The binder covered a largely helical surface of Gp6, where alanines, leucines and isoleucines lay alongside polar side chains and a few loop residues. All effects on binding described here were computed rather than measured, as were the structures.

Target sequence: MISAKFYVKGNQIVSYEFSGHALYDVIGQDIVCAAVSSLYVTITNELSHYICDEIDTDKVTLMMIDDKTDALTQALHNGCKAIQENYPDHVDVMLCQIKSS

Starting design, a 79-residue helical minibinder: SSLREIGEILLEALEIAGRISEEETRLYRELIDLTEEKGADPAEFFRLMAEVATAVSNGDEERAIELLKSRIEFVKSQN

Predicted complex (target, then binder):
Amino acid sequence: MISAKFYVKGNQIVSYEFSGHALYDVIGQDIVCAAVSSLYVTITNELSHYICDEIDTDKVTLMMIDDKTDALTQALHNGCKAIQENYPDHVDVMLCQIKSS
Amino acid sequence: SSLREIGEILLEALEIAGRISEEETRLYRELIDLTEEKGADPAEFFRLMAEVATAVSNGDEERAIELLKSRIEFVKSQN
Repeated sequence: MISAKFYVKGNQIVSYEFSGHALYDVIGQDIVCAAVSSLYVTITNELSHYICDEIDTDKVTLMMIDDKTDALTQALHNGCKAIQENYPDHVDVMLCQIKSS
Repeated sequence: SSLREIGEILLEALEIAGRISEEETRLYRELIDLTEEKGADPAEFFRLMAEVATAVSNGDEERAIELLKSRIEFVKSQN
């Protein structure tokens, strides 16, 4: 089971955290692992300029929010939801509201 | 269909960041179409896309194009 947590202030995703045992047991036929990993790598790479110097592999936190970060994090969330719709027993996608300020 | 949907989201991410060239975009779309047409392994496609994303983020257009072209030729050779 892959866990994808997205932390939201208002309507904006400000951080996300991916975890799960399947991320390390990729076999050539594990499409869910491969799909989630490709989304994570692609989106996180493009956010590299927004992430603090000490990146925690458990949690990605954005130091600045703008239209580009909103578009990229929404794409990541949408991609995870699409995978979940096809493999509901393999992916759990969560939105967690946090306090502003 | 999940291959195409996820593939388009990955491409959109690279386009939003403005790091992907017109040639890389063309090859990426060709690979999505070909993989779906030939019924090639989606897991191999997604693993390749992680490598492509890394090359793109490093500014290594030559490597990204090489990865895409190599995979296209491999998929074309499948019956």

## Round 1: I16K

With I16K, predicted affinity for Gp6 fell sharply. Ile16, on the binder's first helix, had rested against target Ala71 and Leu72, and the lysine variant could not be placed reliably. A charge probably suited this nonpolar patch poorly. The starting sequence remained the working design.

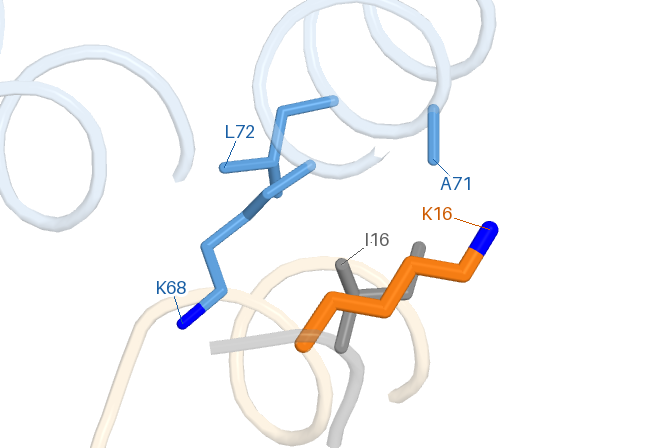
I16K laid onto the earlier pose, with the old side chain gray, the new one orange and target Lys68, Ala71 and Leu72 blue. These views use one predicted model apiece and draw its polar contacts as dashes; the discussion ignores those that don't recur across predictions.

## Round 2: A50Y

Against the working design, A50Y likely lost on binding and was dropped. Both alanine and tyrosine at this third-helix position contacted target Val41. The ring found no additional partner, suggesting that its bulk was awkward to accommodate.

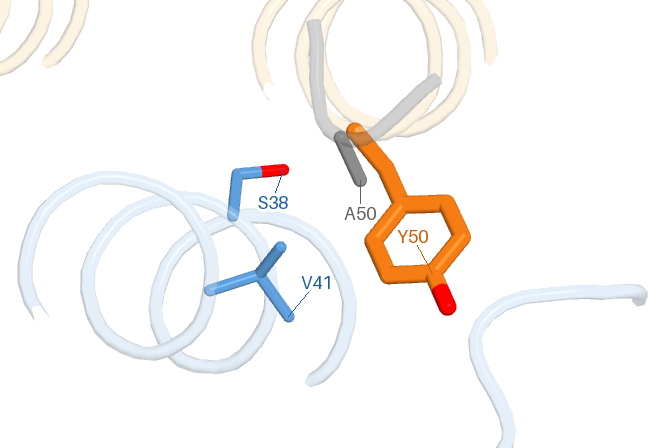
A50Y with target Ser38 and Val41.

## Round 3: A17W

Our calculations indicated that A17W disfavored complex formation. On the first helix, alanine had touched target Glu46. Tryptophan kept that contact, hydrogen-bonded to the same residue's backbone and reached target Tyr50, Lys68 and Leu72, while binder Ala43 met target Ile31. These added contacts did not explain the loss, and alanine stayed.

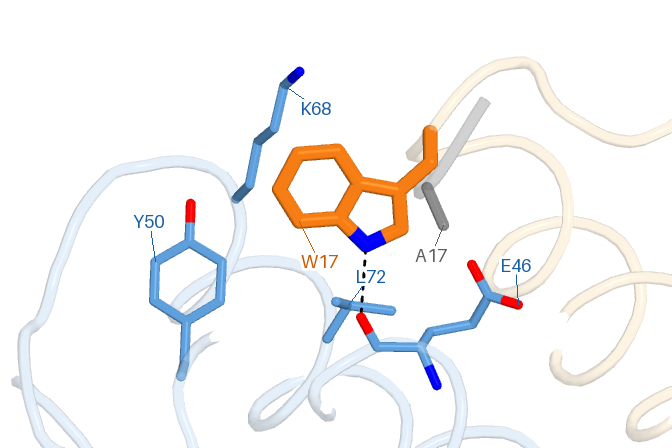
A17W with target Glu46, Tyr50, Lys68 and Leu72.

## Round 4: L10W

Modelled affinity dropped steeply with L10W. The first-helix leucine had fitted against target Ser38, Leu39 and Thr42, whereas the variant had no dependable bound arrangement. The site seemed too tight for tryptophan, and leucine was retained.

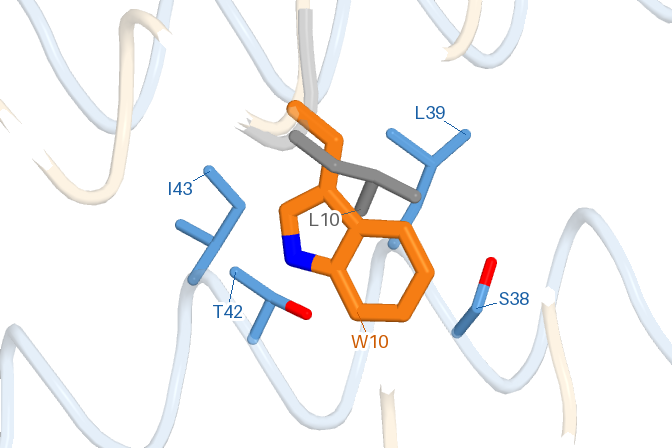
L10W laid onto the earlier pose, with target Ser38, Leu39, Thr42 and Ile43.

## Round 5: V56I

V56I was predicted to beat the working design on binding and was carried forward. Valine on the third helix had grazed target Glu46, and isoleucine made no lasting target contact. The interface offered no explanation, though better packing within the binder was possible.

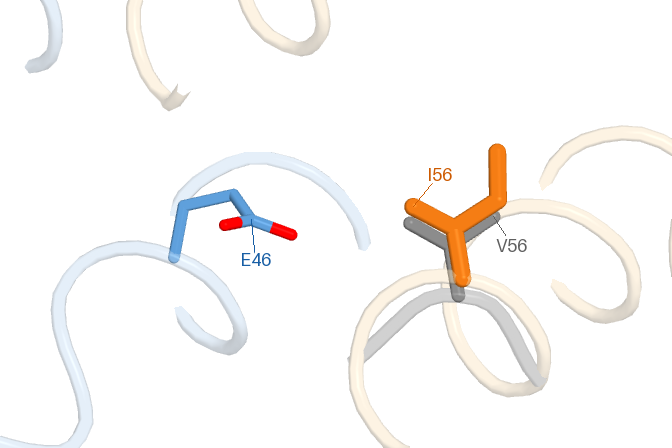
V56I with target Glu46.

## Round 6: T54V

The calculations indicated that T54V strongly disfavored the complex, and it was discarded. Thr54, on the binder's third helix, had hydrogen-bonded to target Asn45, while valine held no consistent contact. Valine has nearly the same shape but a methyl in place of the hydroxyl, so the loss of that polar group was a plausible cause.

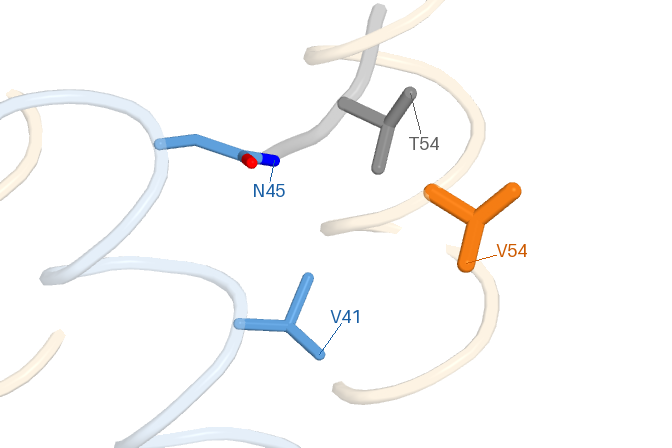
T54V with target Val41 and Asn45.

## Round 7: E36D

With E36D, computed affinity rose, and the mutation joined V56I in the working design. Neither side chain at this second-helix position engaged Gp6 steadily. Elsewhere, binder Glu5 no longer sat near the like charge of target Glu85, and binder Ala50 lost contact with target Val41. Reduced repulsion may have helped, but any link was indirect.

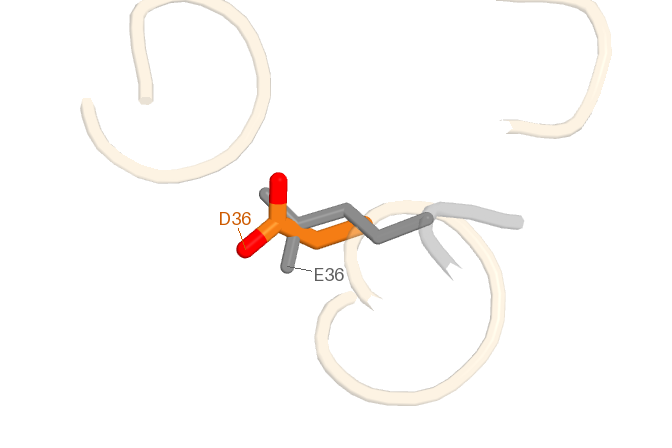
E36D, with no target residue near enough to draw.

## Round 8: T54V

Tried again on the E36D/V56I working design, T54V was predicted to lose heavily on binding and was again discarded. This time threonine and valine alike only brushed target Val41 and Asn45. Binder Ser57 lost its contact with target Asn45, while binder Ser2 gained a hydrogen bond to target Asn86. The repeat suggested that the hydroxyl mattered, although its direct bond to Asn45 could not be the whole reason.

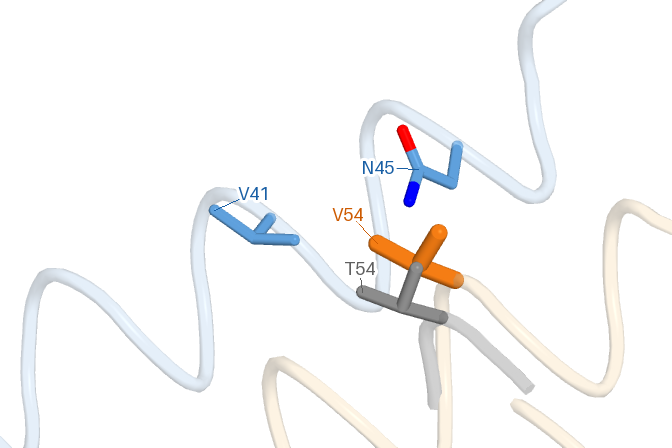
T54V beside target Val41 and Asn45.

## Round 9: F46N

Our calculations weighed heavily against complex formation with F46N. Phe46, on the binder's third helix, had spanned target Ile31, Ala34, Ala35 and Ser38, and no trustworthy pose emerged for the variant. A small polar amide presumably could not replace a ring covering this mostly nonpolar patch. Phenylalanine stayed.

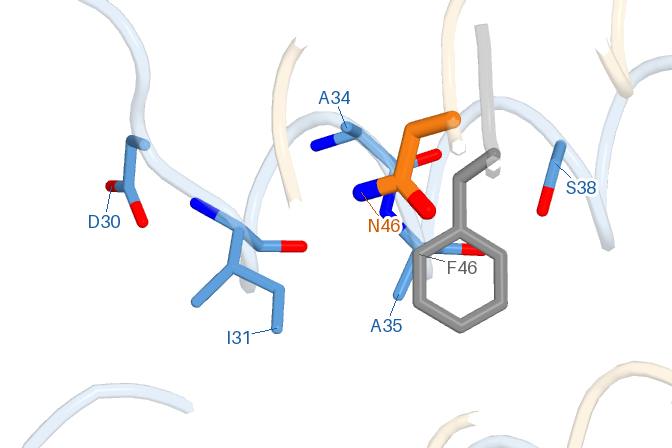
F46N laid onto the earlier pose, with target Asp30, Ile31, Ala34, Ala35 and Ser38.

## Round 10: S2M

Predicted affinity increased with S2M. Serine, at the start of the first helix, had scarcely reached target Asn86. Methionine lay against target Ile31, Ile83, Asn86 and Tyr87, and binder Ala50 regained target Val41. The long, flexible side chain probably buried nonpolar surface beyond serine's reach. The working design became S2M/E36D/V56I.

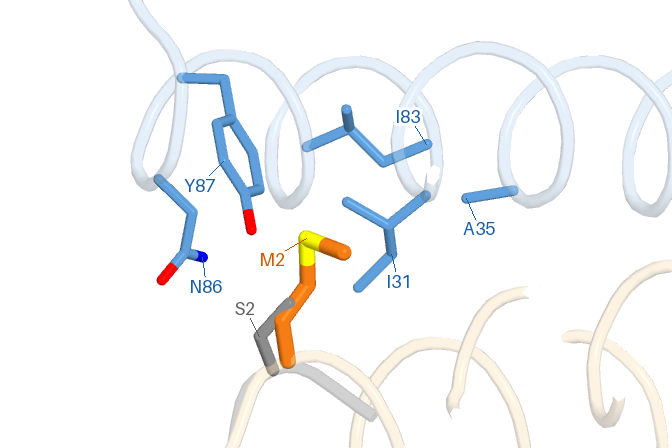
S2M with target Ile31, Ala35, Ile83, Asn86 and Tyr87.

## Round 11: K69R

Against the working design, K69R likely tied on binding and was not adopted. Neither residue at this fourth-helix position made sustained contact with Gp6, and the positive charge was preserved, which fitted the neutral result.

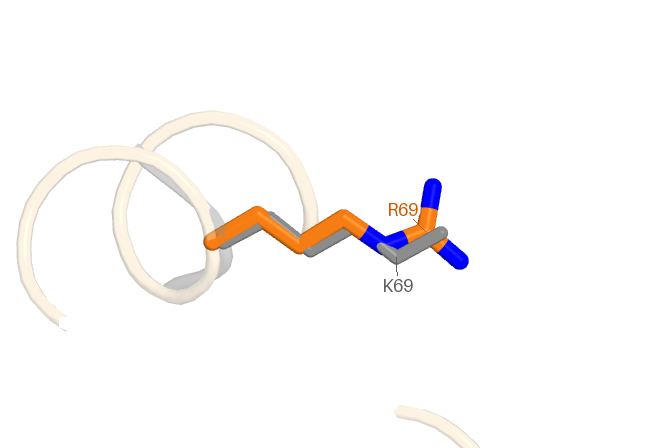
K69R, with no target residue near enough to draw.

## Round 12: A53R

The calculations indicated that A53R made complex formation much less favorable. Alanine on the third helix had sat against target Thr42. Arginine kept that contact, added a hydrogen bond to it and reached target Val41. Binder Ile9 and Arg19 also gained packing against target Leu39 and Glu46, respectively.

However, binder Glu5, Phe46 and Ala50 lost their respective contacts with target Ala82, Ser38 and Val41. Accommodating arginine appeared to disturb the fit of both contacting helices, and alanine was kept.

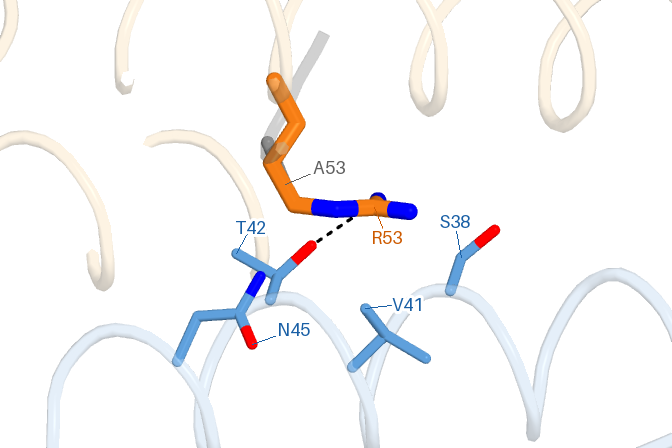
A53R with target Ser38, Val41, Thr42 and Asn45.

## Round 13: S57A

With S57A, expected affinity stayed about where it was. Alanine on the third helix met target Asn45 as serine had, so this hydroxyl seemed dispensable. Binder Leu14 picked up target Glu46, while binder Ala50 lost target Val41. The working design kept serine.

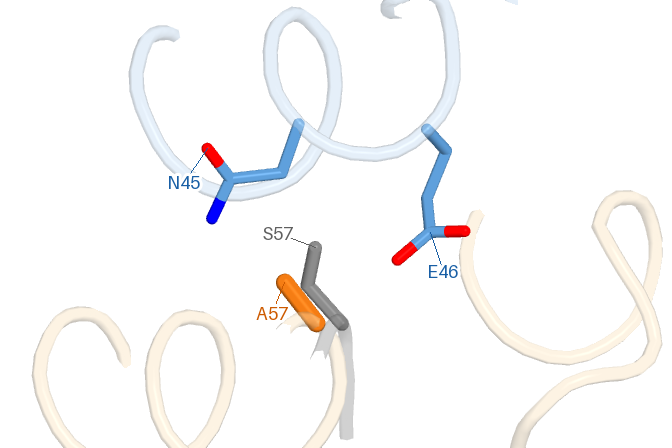
S57A with target Asn45 and Glu46.

## Round 14: I9M

I9M was predicted to trail the working design on binding and was left out. The first-helix isoleucine had contacted target Ala75 and Asn78, whereas methionine contacted Asn78, Gly79 and Ala82. The shift away from Ala75, or the cost of ordering a more flexible side chain, may have been responsible.

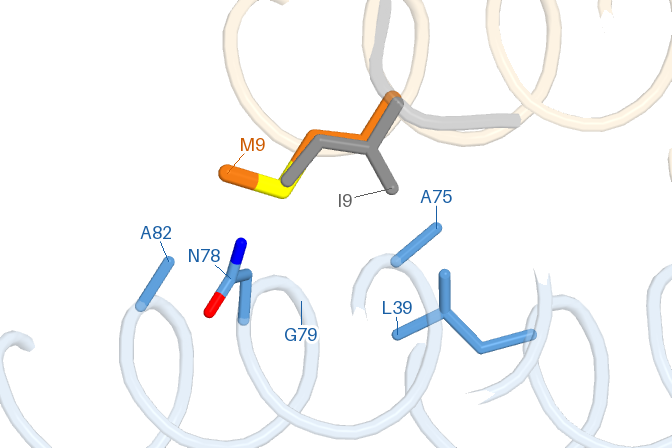
I9M with target Leu39, Ala75, Asn78, Gly79 and Ala82.

## Round 15: T54S

Our calculations indicated that T54S was roughly neutral toward complex formation, so threonine remained. Both residues only skimmed target Val41 and Asn45, and binder Ala50 lost its contact with Val41. Set beside the valine results, this suggested that the hydroxyl at binder position 54 mattered more than the branched shape.

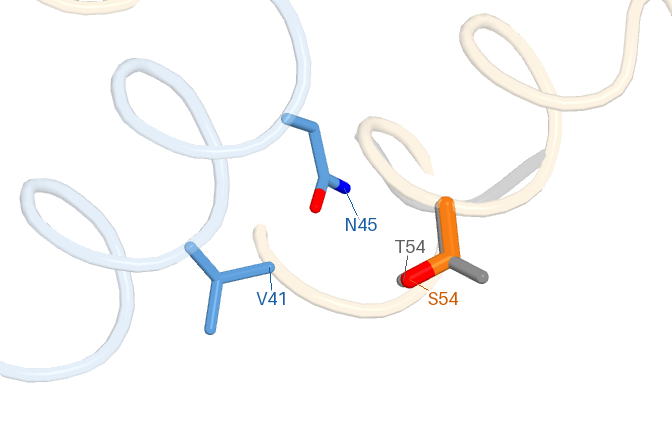
T54S with target Val41 and Asn45.

## Round 16: P42K

Modelled affinity was essentially unchanged with P42K, which was not carried forward. Proline and lysine on the third helix both leaned on target Ile31. The hydrocarbon portion of lysine may have stood in for the proline ring.

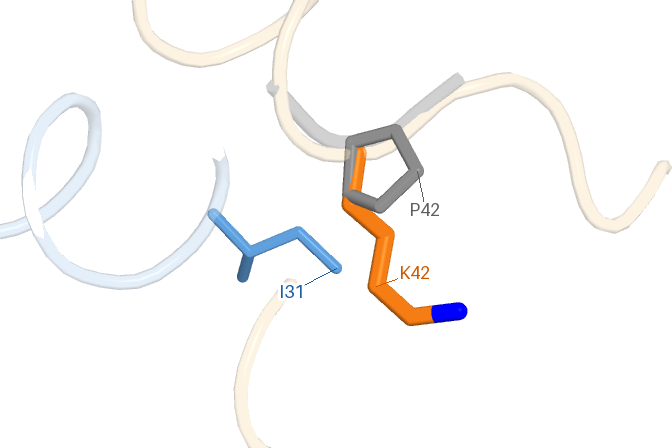
P42K with target Ile31.

## The final design

The best design was S2M/E36D/V56I. It was predicted to bind far better than the starting design, and its interface was modelled with confidence.

Final sequence: SMLREIGEILLEALEIAGRISEEETRLYRELIDLTDEKGADPAEFFRLMAEVATAISNGDEERAIELLKSRIEFVKSQN

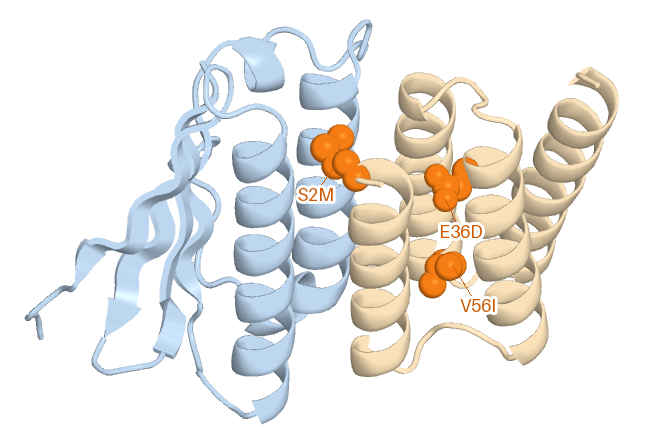
The final complex, with Gp6 pale blue, the binder pale orange and the S2M/E36D/V56I side chains as orange spheres.

## What Gp6 wanted from a binder

The predictions favored a mostly nonpolar face built from the binder's first and third helices. Its clearest anchors were a medium-sized aliphatic residue at position 10 against target Ser38, Leu39 and Thr42, a hydrophobic one at 16 against target Ala71 and Leu72, and a large hydrophobic one at 46 over target Ile31, Ala34 and Ala35. Methionine was preferred to serine at binder position 2, where it reached target Ile83 and Tyr87, but isoleucine was preferred to methionine at 9.

The calculations also favored small side chains at binder positions 17, 50 and 53, and a hydroxyl-bearing one at 54. Binder Asp36 and Ile56 improved predicted binding without steady target contacts, while positions 42, 57 and 69 each tolerated the one substitution tried. The changes to avoid, by these predictions, were charged or polar replacements at 16 and 46, valine at 54, and bulky side chains at 10, 17, 50 and 53, even where they added contacts.